# Side-chain changes in a minibinder against arsenate reductase

The target is arsenate reductase from Pseudomonadota.

Target sequence: MSQKVRVYHNPGCSKCRLTMEILDDKGVDTSVIEYLNTPPNHDELNEMLDLLGVEPREIMRKHEAPYRENGLDDPGLSREQLIQAMIEHPILMERPIIINGNKATIGRPPEKVLDIL

Starting binder sequence: SRRAVVAFLSYHYEDIRDLSNDTLDLKDEMEEKPATRAALRKAKRAYRTARVLRFLLNLVRGNPKFKELIELVERAYTAAGELIVDLERQLAQ

Every structure and every shift in binding described here is a prediction, and none has been measured.

1. What happens when the binder takes R17A and D18R together in helix 1? The calculation strongly disfavors the pair, and the starting design remains the incumbent. In that design, binder R17 forms a salt bridge with target E64, and binder D18 with target R61, R95 and R108. The variant cannot be placed reliably on the target. Putting an arginine among arginines probably causes repulsion, but that effect cannot be separated from the loss of the bridge to E64.

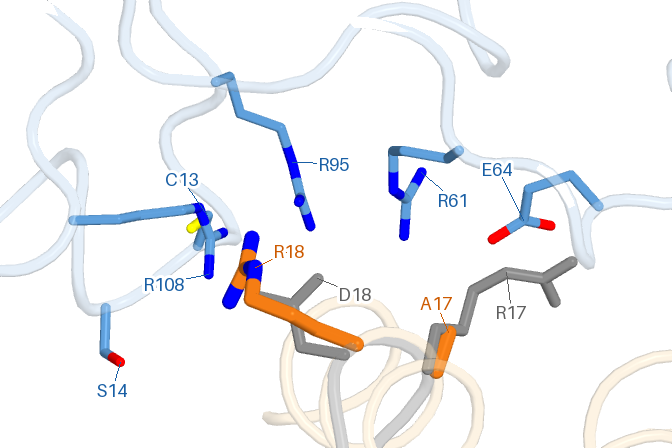
R17A and D18R are overlaid on the earlier pose near target R61, E64, R95 and R108, with old side chains gray, new ones orange and target residues blue. Dashes in these pictures mark polar contacts in a single prediction; the text counts only contacts that most of the models share.

2. How does D18T fare on its own? It is predicted to be very harmful. Threonine is small and polar, but it has no charge to pair with target R61, R95 and R108, and no dependable binding arrangement emerges. This suggests that the attraction between aspartate and these arginines matters much more than any repulsion from nearby target E94.

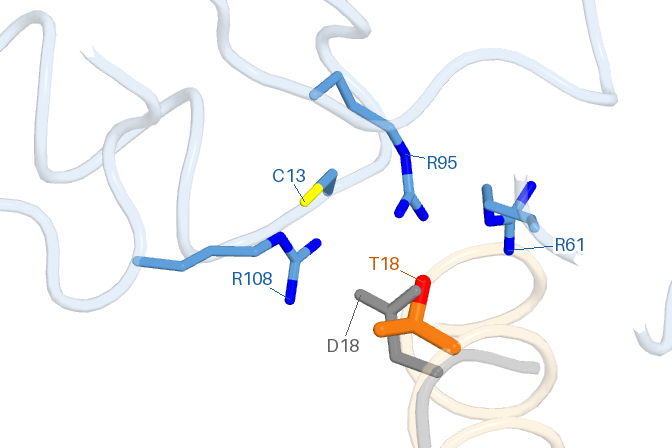
D18T is overlaid on the earlier pose beside target C13, R61, R95 and R108.

3. What about D15Y in helix 1 with R75M in helix 3? This variant comes out far behind in the prediction. In the incumbent, binder D15 hydrogen-bonds to the side chain and backbone of target S14, while binder R75 bonds to the backbone of target H63 and lies near the like-charged target R68. The variant's placement is uncertain. Methionine might relieve that repulsion and tyrosine might be too bulky beside S14, but the pair does not reveal their separate effects.

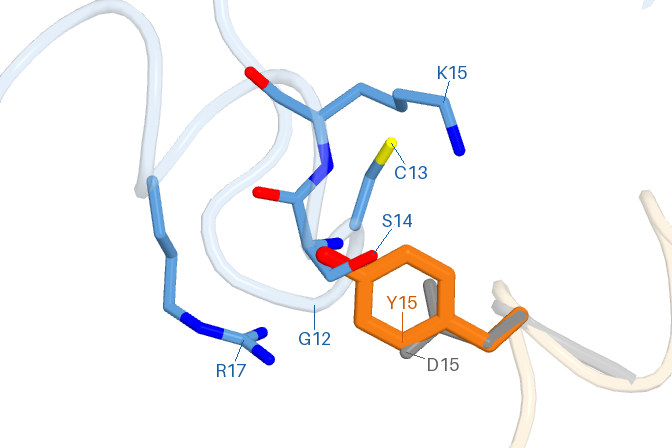
D15Y is overlaid on the earlier pose next to target G12, C13, S14, K15 and R17.

4. Where does E14Y, in helix 1, leave the design? The variant is expected to be a much stronger binder and becomes the incumbent. The glutamate rests against target N10, G12 and C13 and forms a salt bridge with target R95. Tyrosine still touches N10 and G12, reaches target L36 and I91, and hydrogen-bonds to R95 through its own backbone. Covering those hydrophobic side chains with a ring appears to be worth more than the salt bridge. Binder R17 also no longer sits close to the positive charge of target R61.

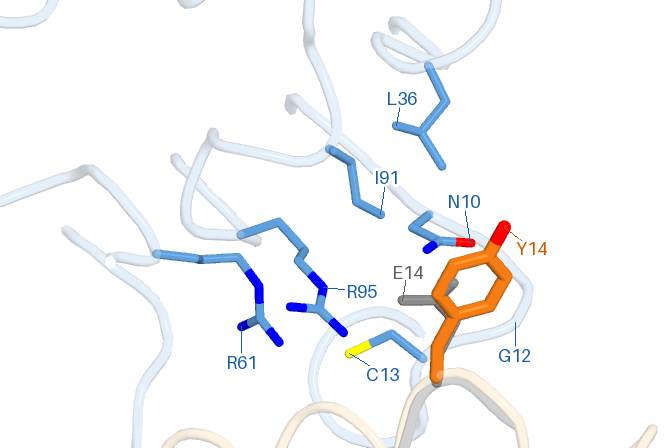
E14Y is shown among target N10, G12, C13, L36, I91 and R95.

5. What comes of combining R17Y and N21H, a helical turn apart? The combination is heavily disfavored by the calculation. It replaces binder R17, which pairs with target E64, and binder N21, which hydrogen-bonds to E64 and to the backbone of target H63. The new rings may be unable to reproduce this polar network, though without a trustworthy model of the complex neither change can be singled out.

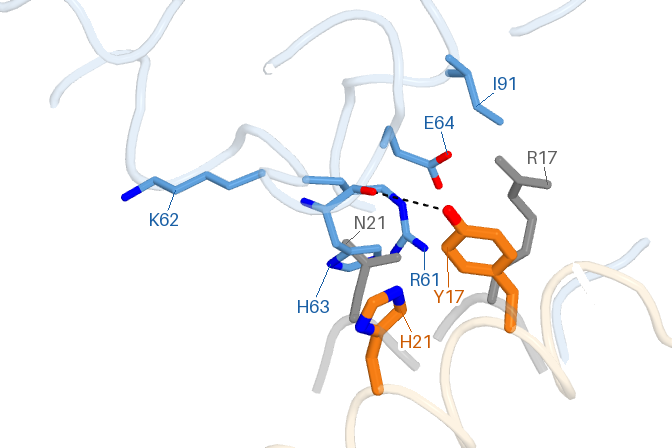
R17Y and N21H are shown with target R61, K62, H63, E64 and I91.

6. How does the single change R17H compare? In the prediction it falls far behind the incumbent. Histidine is shorter than arginine and mostly uncharged, so it is unlikely to preserve the salt bridge with target E64. That loss is a plausible cause in this sequence, but the variant settles into no convincing position from which to read new contacts.

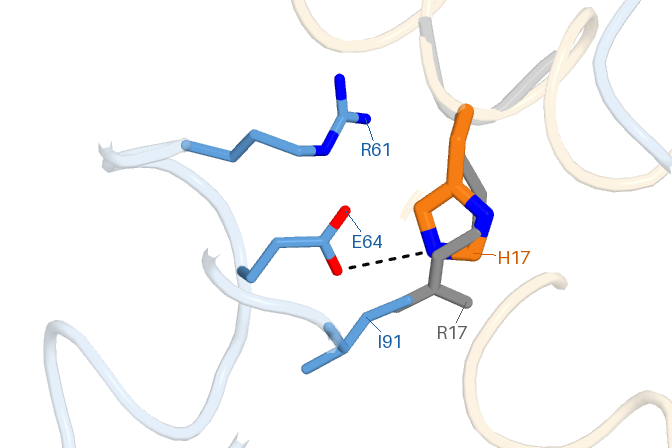
Binder R17H is shown near target R61, E64 and I91.

7. What does Y14D do? A much weaker binder is expected, so Y14 stays. Aspartate forms salt bridges with target R61 and R95 and hydrogen bonds with target N10 and the G12 backbone. Elsewhere, binder Y11 gains contact with target R17, and binder D15 with target C13. What disappears is the ring's packing against target L36 and I91. Since both acidic residues tried here trail tyrosine, that hydrophobic contact seems to outweigh the added polar ones.

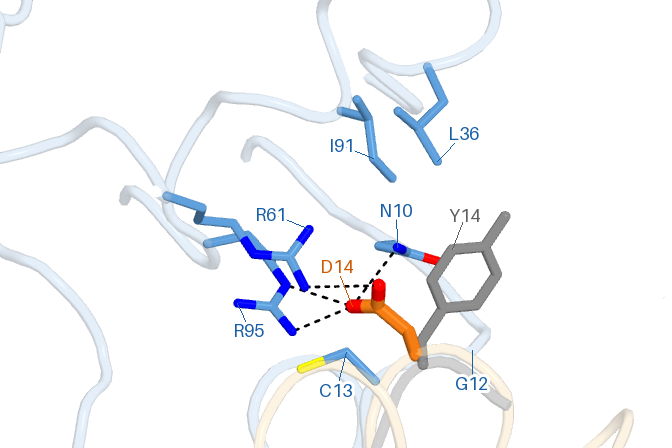
Y14D is shown with target N10, G12, L36, R61, I91 and R95.

8. What is the effect of S20Y, also in helix 1? The change is predicted to be helpful and is carried forward with Y14. Serine makes no lasting contact with the target, whereas tyrosine lies against target H63 and hydrogen-bonds to its backbone, a bond that binder R75 now gives up. Binder Y11 also engages target R17, and the backbones of binder Y14 and target G12 form a hydrogen bond. The longer side chain probably helps by spanning a gap that serine leaves open.

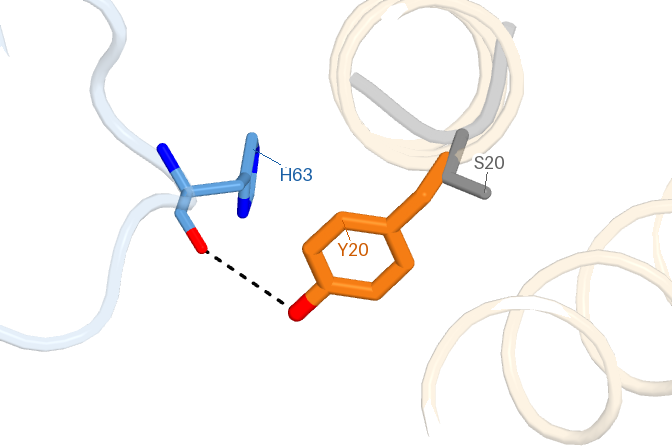
S20Y is shown beside target H63.

9. How do D15A and R17K perform together? They come out far behind in the prediction. In the incumbent, binder D15 nestles against target C13 and S14, hydrogen-bonds to S14 and forms a salt bridge with the target's own R17. Alanine cannot supply those polar side-chain interactions. Lysine at binder position 17 keeps the positive charge that suits target E64, though with different reach and geometry. The modelled complex is too uncertain to apportion the damage.

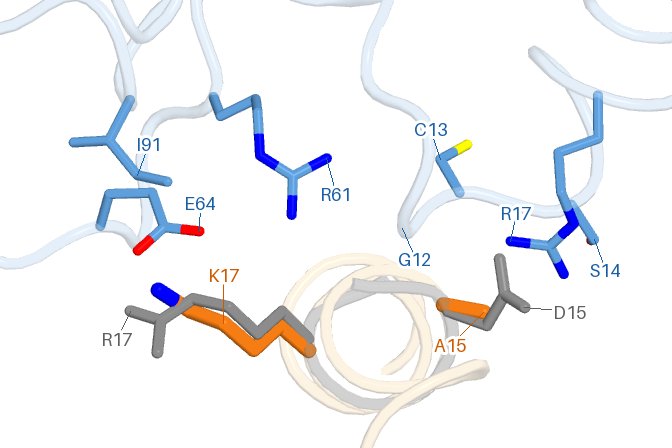
Binder D15A and R17K are overlaid on the earlier pose near target C13, S14, R17 and E64.

10. And D15N by itself? The calculation disfavors it by a wide margin. Asparagine is nearly the size of aspartate and can still form hydrogen bonds, yet the variant finds no reliable seat on the target. The likely lesson is that position 15 needs its negative charge, both to pair with target R17 and to accept hydrogen bonds from target S14.

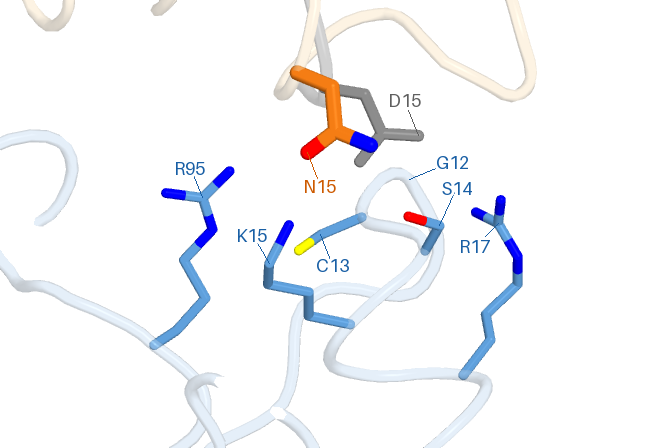
D15N is overlaid on the earlier pose beside target G12, C13, S14, K15 and R17.

11. What follows from R17H together with L24M, farther along helix 1? This variant is favored by the calculation and becomes the incumbent. Binder H17 lies against target E64 and hydrogen-bonds to it in place of the salt bridge, while M24 touches target H63 as leucine does. Binder D15 adds a backbone hydrogen bond with target G12. R17H alone is predicted to be very harmful in variant 6, but that sequence has neither Y20 nor M24. Histidine's value therefore seems to depend on its neighbors, and the gain cannot be assigned to methionine alone.

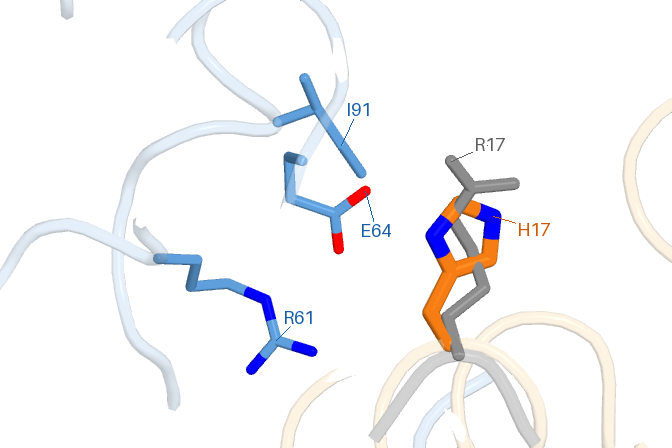
Binder R17H is shown with target R61, E64 and I91.

12. How does the design respond to N21D? It is expected to become a far weaker binder. Asparagine touches target H63 and hydrogen-bonds to its backbone and to target E64. With aspartate, the binder sits differently, and position 21 forms salt bridges with target R61 and R95 instead. Aspartate lacks the amide's hydrogen-bond donor and would repel E64, which may drive the shift. New salt bridges need not make up for a displaced interface.

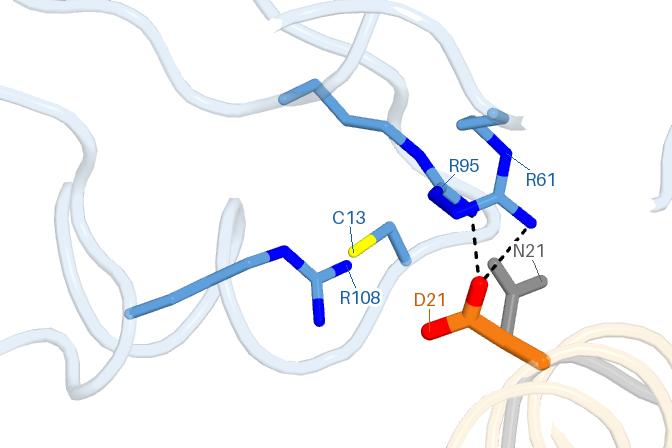
N21D is shown near target C13, R61, R95 and R108, with the old binder overlaid on the new pose.

13. What does M24S bring? The prediction puts it far behind the incumbent. Methionine leans on target H63, and with serine the binder's position can no longer be established. A short, polar side chain probably cannot cover the histidine ring as methionine or leucine does.

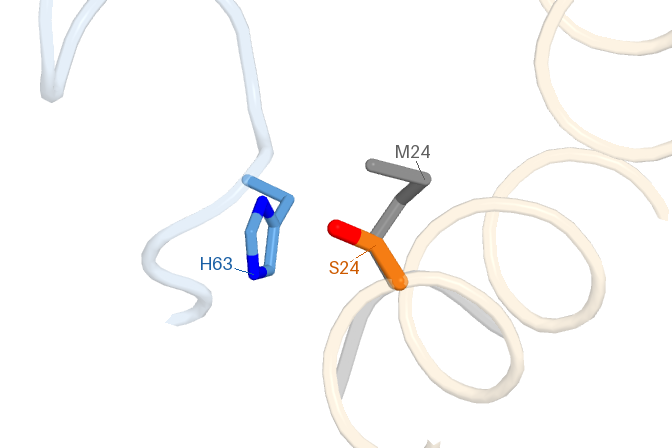
M24S is overlaid on the earlier pose beside target H63.

14. What about D25L, at the next position? It is predicted to be harmless but no real help, so the incumbent keeps D25. Aspartate hydrogen-bonds to target H63, and leucine rests against the same residue. One kind of contact apparently substitutes for the other, suggesting that this position does not depend on charge.

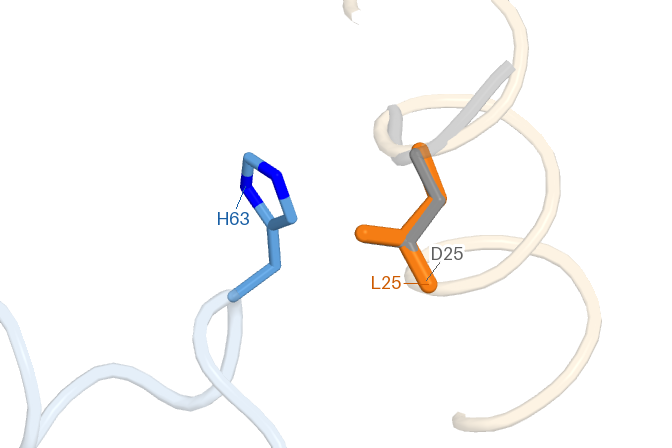
D25L is shown next to target H63.

15. How do Y11S and D18E, both in helix 1, turn out? Together they are strongly disfavored by the calculation. Binder Y11 lies along target R17 and hydrogen-bonds to it, while binder D18 pairs with target R61, R95 and R108. Serine removes the ring, and glutamate keeps the charge but extends it by a carbon. Either could spoil the fit, and the variant yields no credible complex to distinguish them.

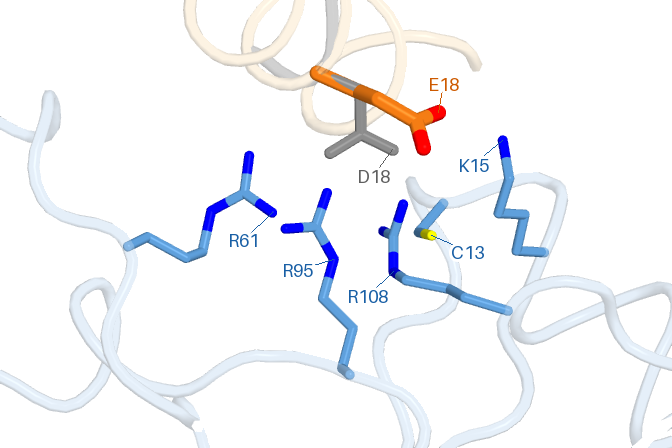
D18E is overlaid on the earlier pose among target C13, K15, R61, R95 and R108.

16. What happens with Y20S and D28E in the same helix? The variant is expected to be a weaker binder than the incumbent. Returning to serine removes the packing of binder Y20 against target H63. Glutamate at position 28 hydrogen-bonds to H63 just as aspartate does, and binder R75 regains its bond to the H63 backbone. Losing the ring is the likelier cause, in line with variant 8, although D28E is not tested alone.

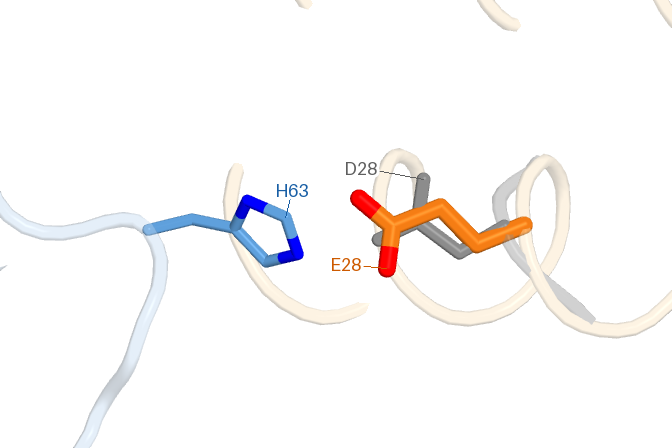
D28E is shown beside target H63.

17. How does D15Y fare as a lone change? It is predicted to be very harmful. The aspartate's contacts with target G12, C13, S14 and R17 vanish, the binder adopts another pose, and tyrosine finds no consistent partner. Along with the asparagine result, this points to a site that needs a compact, negatively charged group.

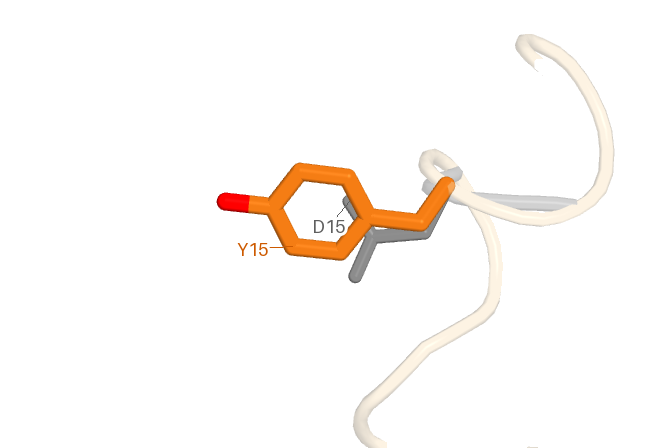
D15Y is shown with the old binder overlaid on the new pose and no target residues drawn.

18. What is the result of M24F? It comes out far behind in the prediction, and M24 is retained. Methionine's contact with target H63 gives way to a complex too uncertain to interpret. Phenylalanine is hydrophobic as well, but its rigid ring may not fit where methionine and leucine do. With serine also disfavored, size and shape both seem to matter here.

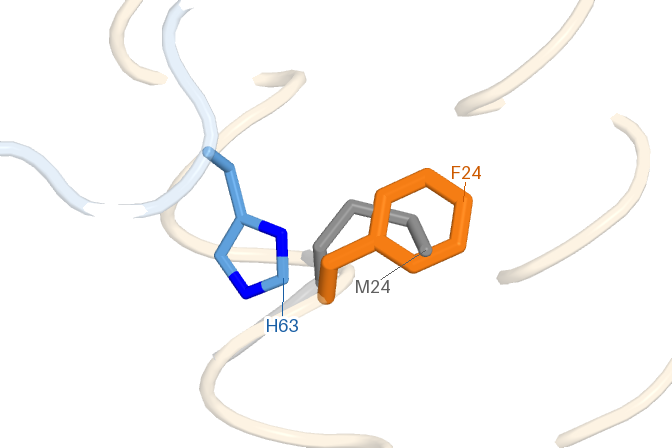
M24F is overlaid on the earlier pose next to target H63.

The best design overall is variant 11, which carries E14Y, R17H, S20Y and L24M. It is expected to be a much stronger binder than the starting design, and its interface is modelled with confidence.

Final binder sequence: SRRAVVAFLSYHYYDIHDLYNDTMDLKDEMEEKPATRAALRKAKRAYRTARVLRFLLNLVRGNPKFKELIELVERAYTAAGELIVDLERQLAQ

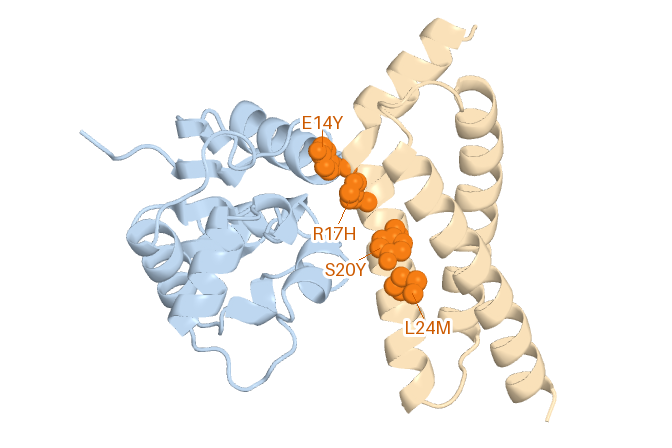
The whole final complex is shown with the target pale blue, the binder pale orange and the side chains that differ from the start as orange spheres.

What does this target want from a binder? The predictions favor an interface carried by helix 1 and anchored by aspartates: binder D15 against target S14 and R17, and binder D18 among target R61, R95 and R108. Beside them, they favor tyrosine at binder position 14, where its ring reaches target L36 and I91. Binder Y11 lies against target R17, though its contribution is not isolated.

Around target H63 and E64, the favored binder residues are tyrosine at 20, a neutral hydrogen-bonding asparagine at 21 and a nonaromatic hydrophobic side chain such as methionine at 24. Histidine at 17 is favored only in the company of Y20 and M24, while position 25 accepts either aspartate or leucine.

The predictions argue against removing the charge at binder position 15 or 18, placing an acid at 14 or 21, and putting serine or phenylalanine at 24. Although the site is rich in arginine, negative charge is favored only at particular positions, and not at the expense of hydrophobic packing or a well-placed hydrogen-bond donor.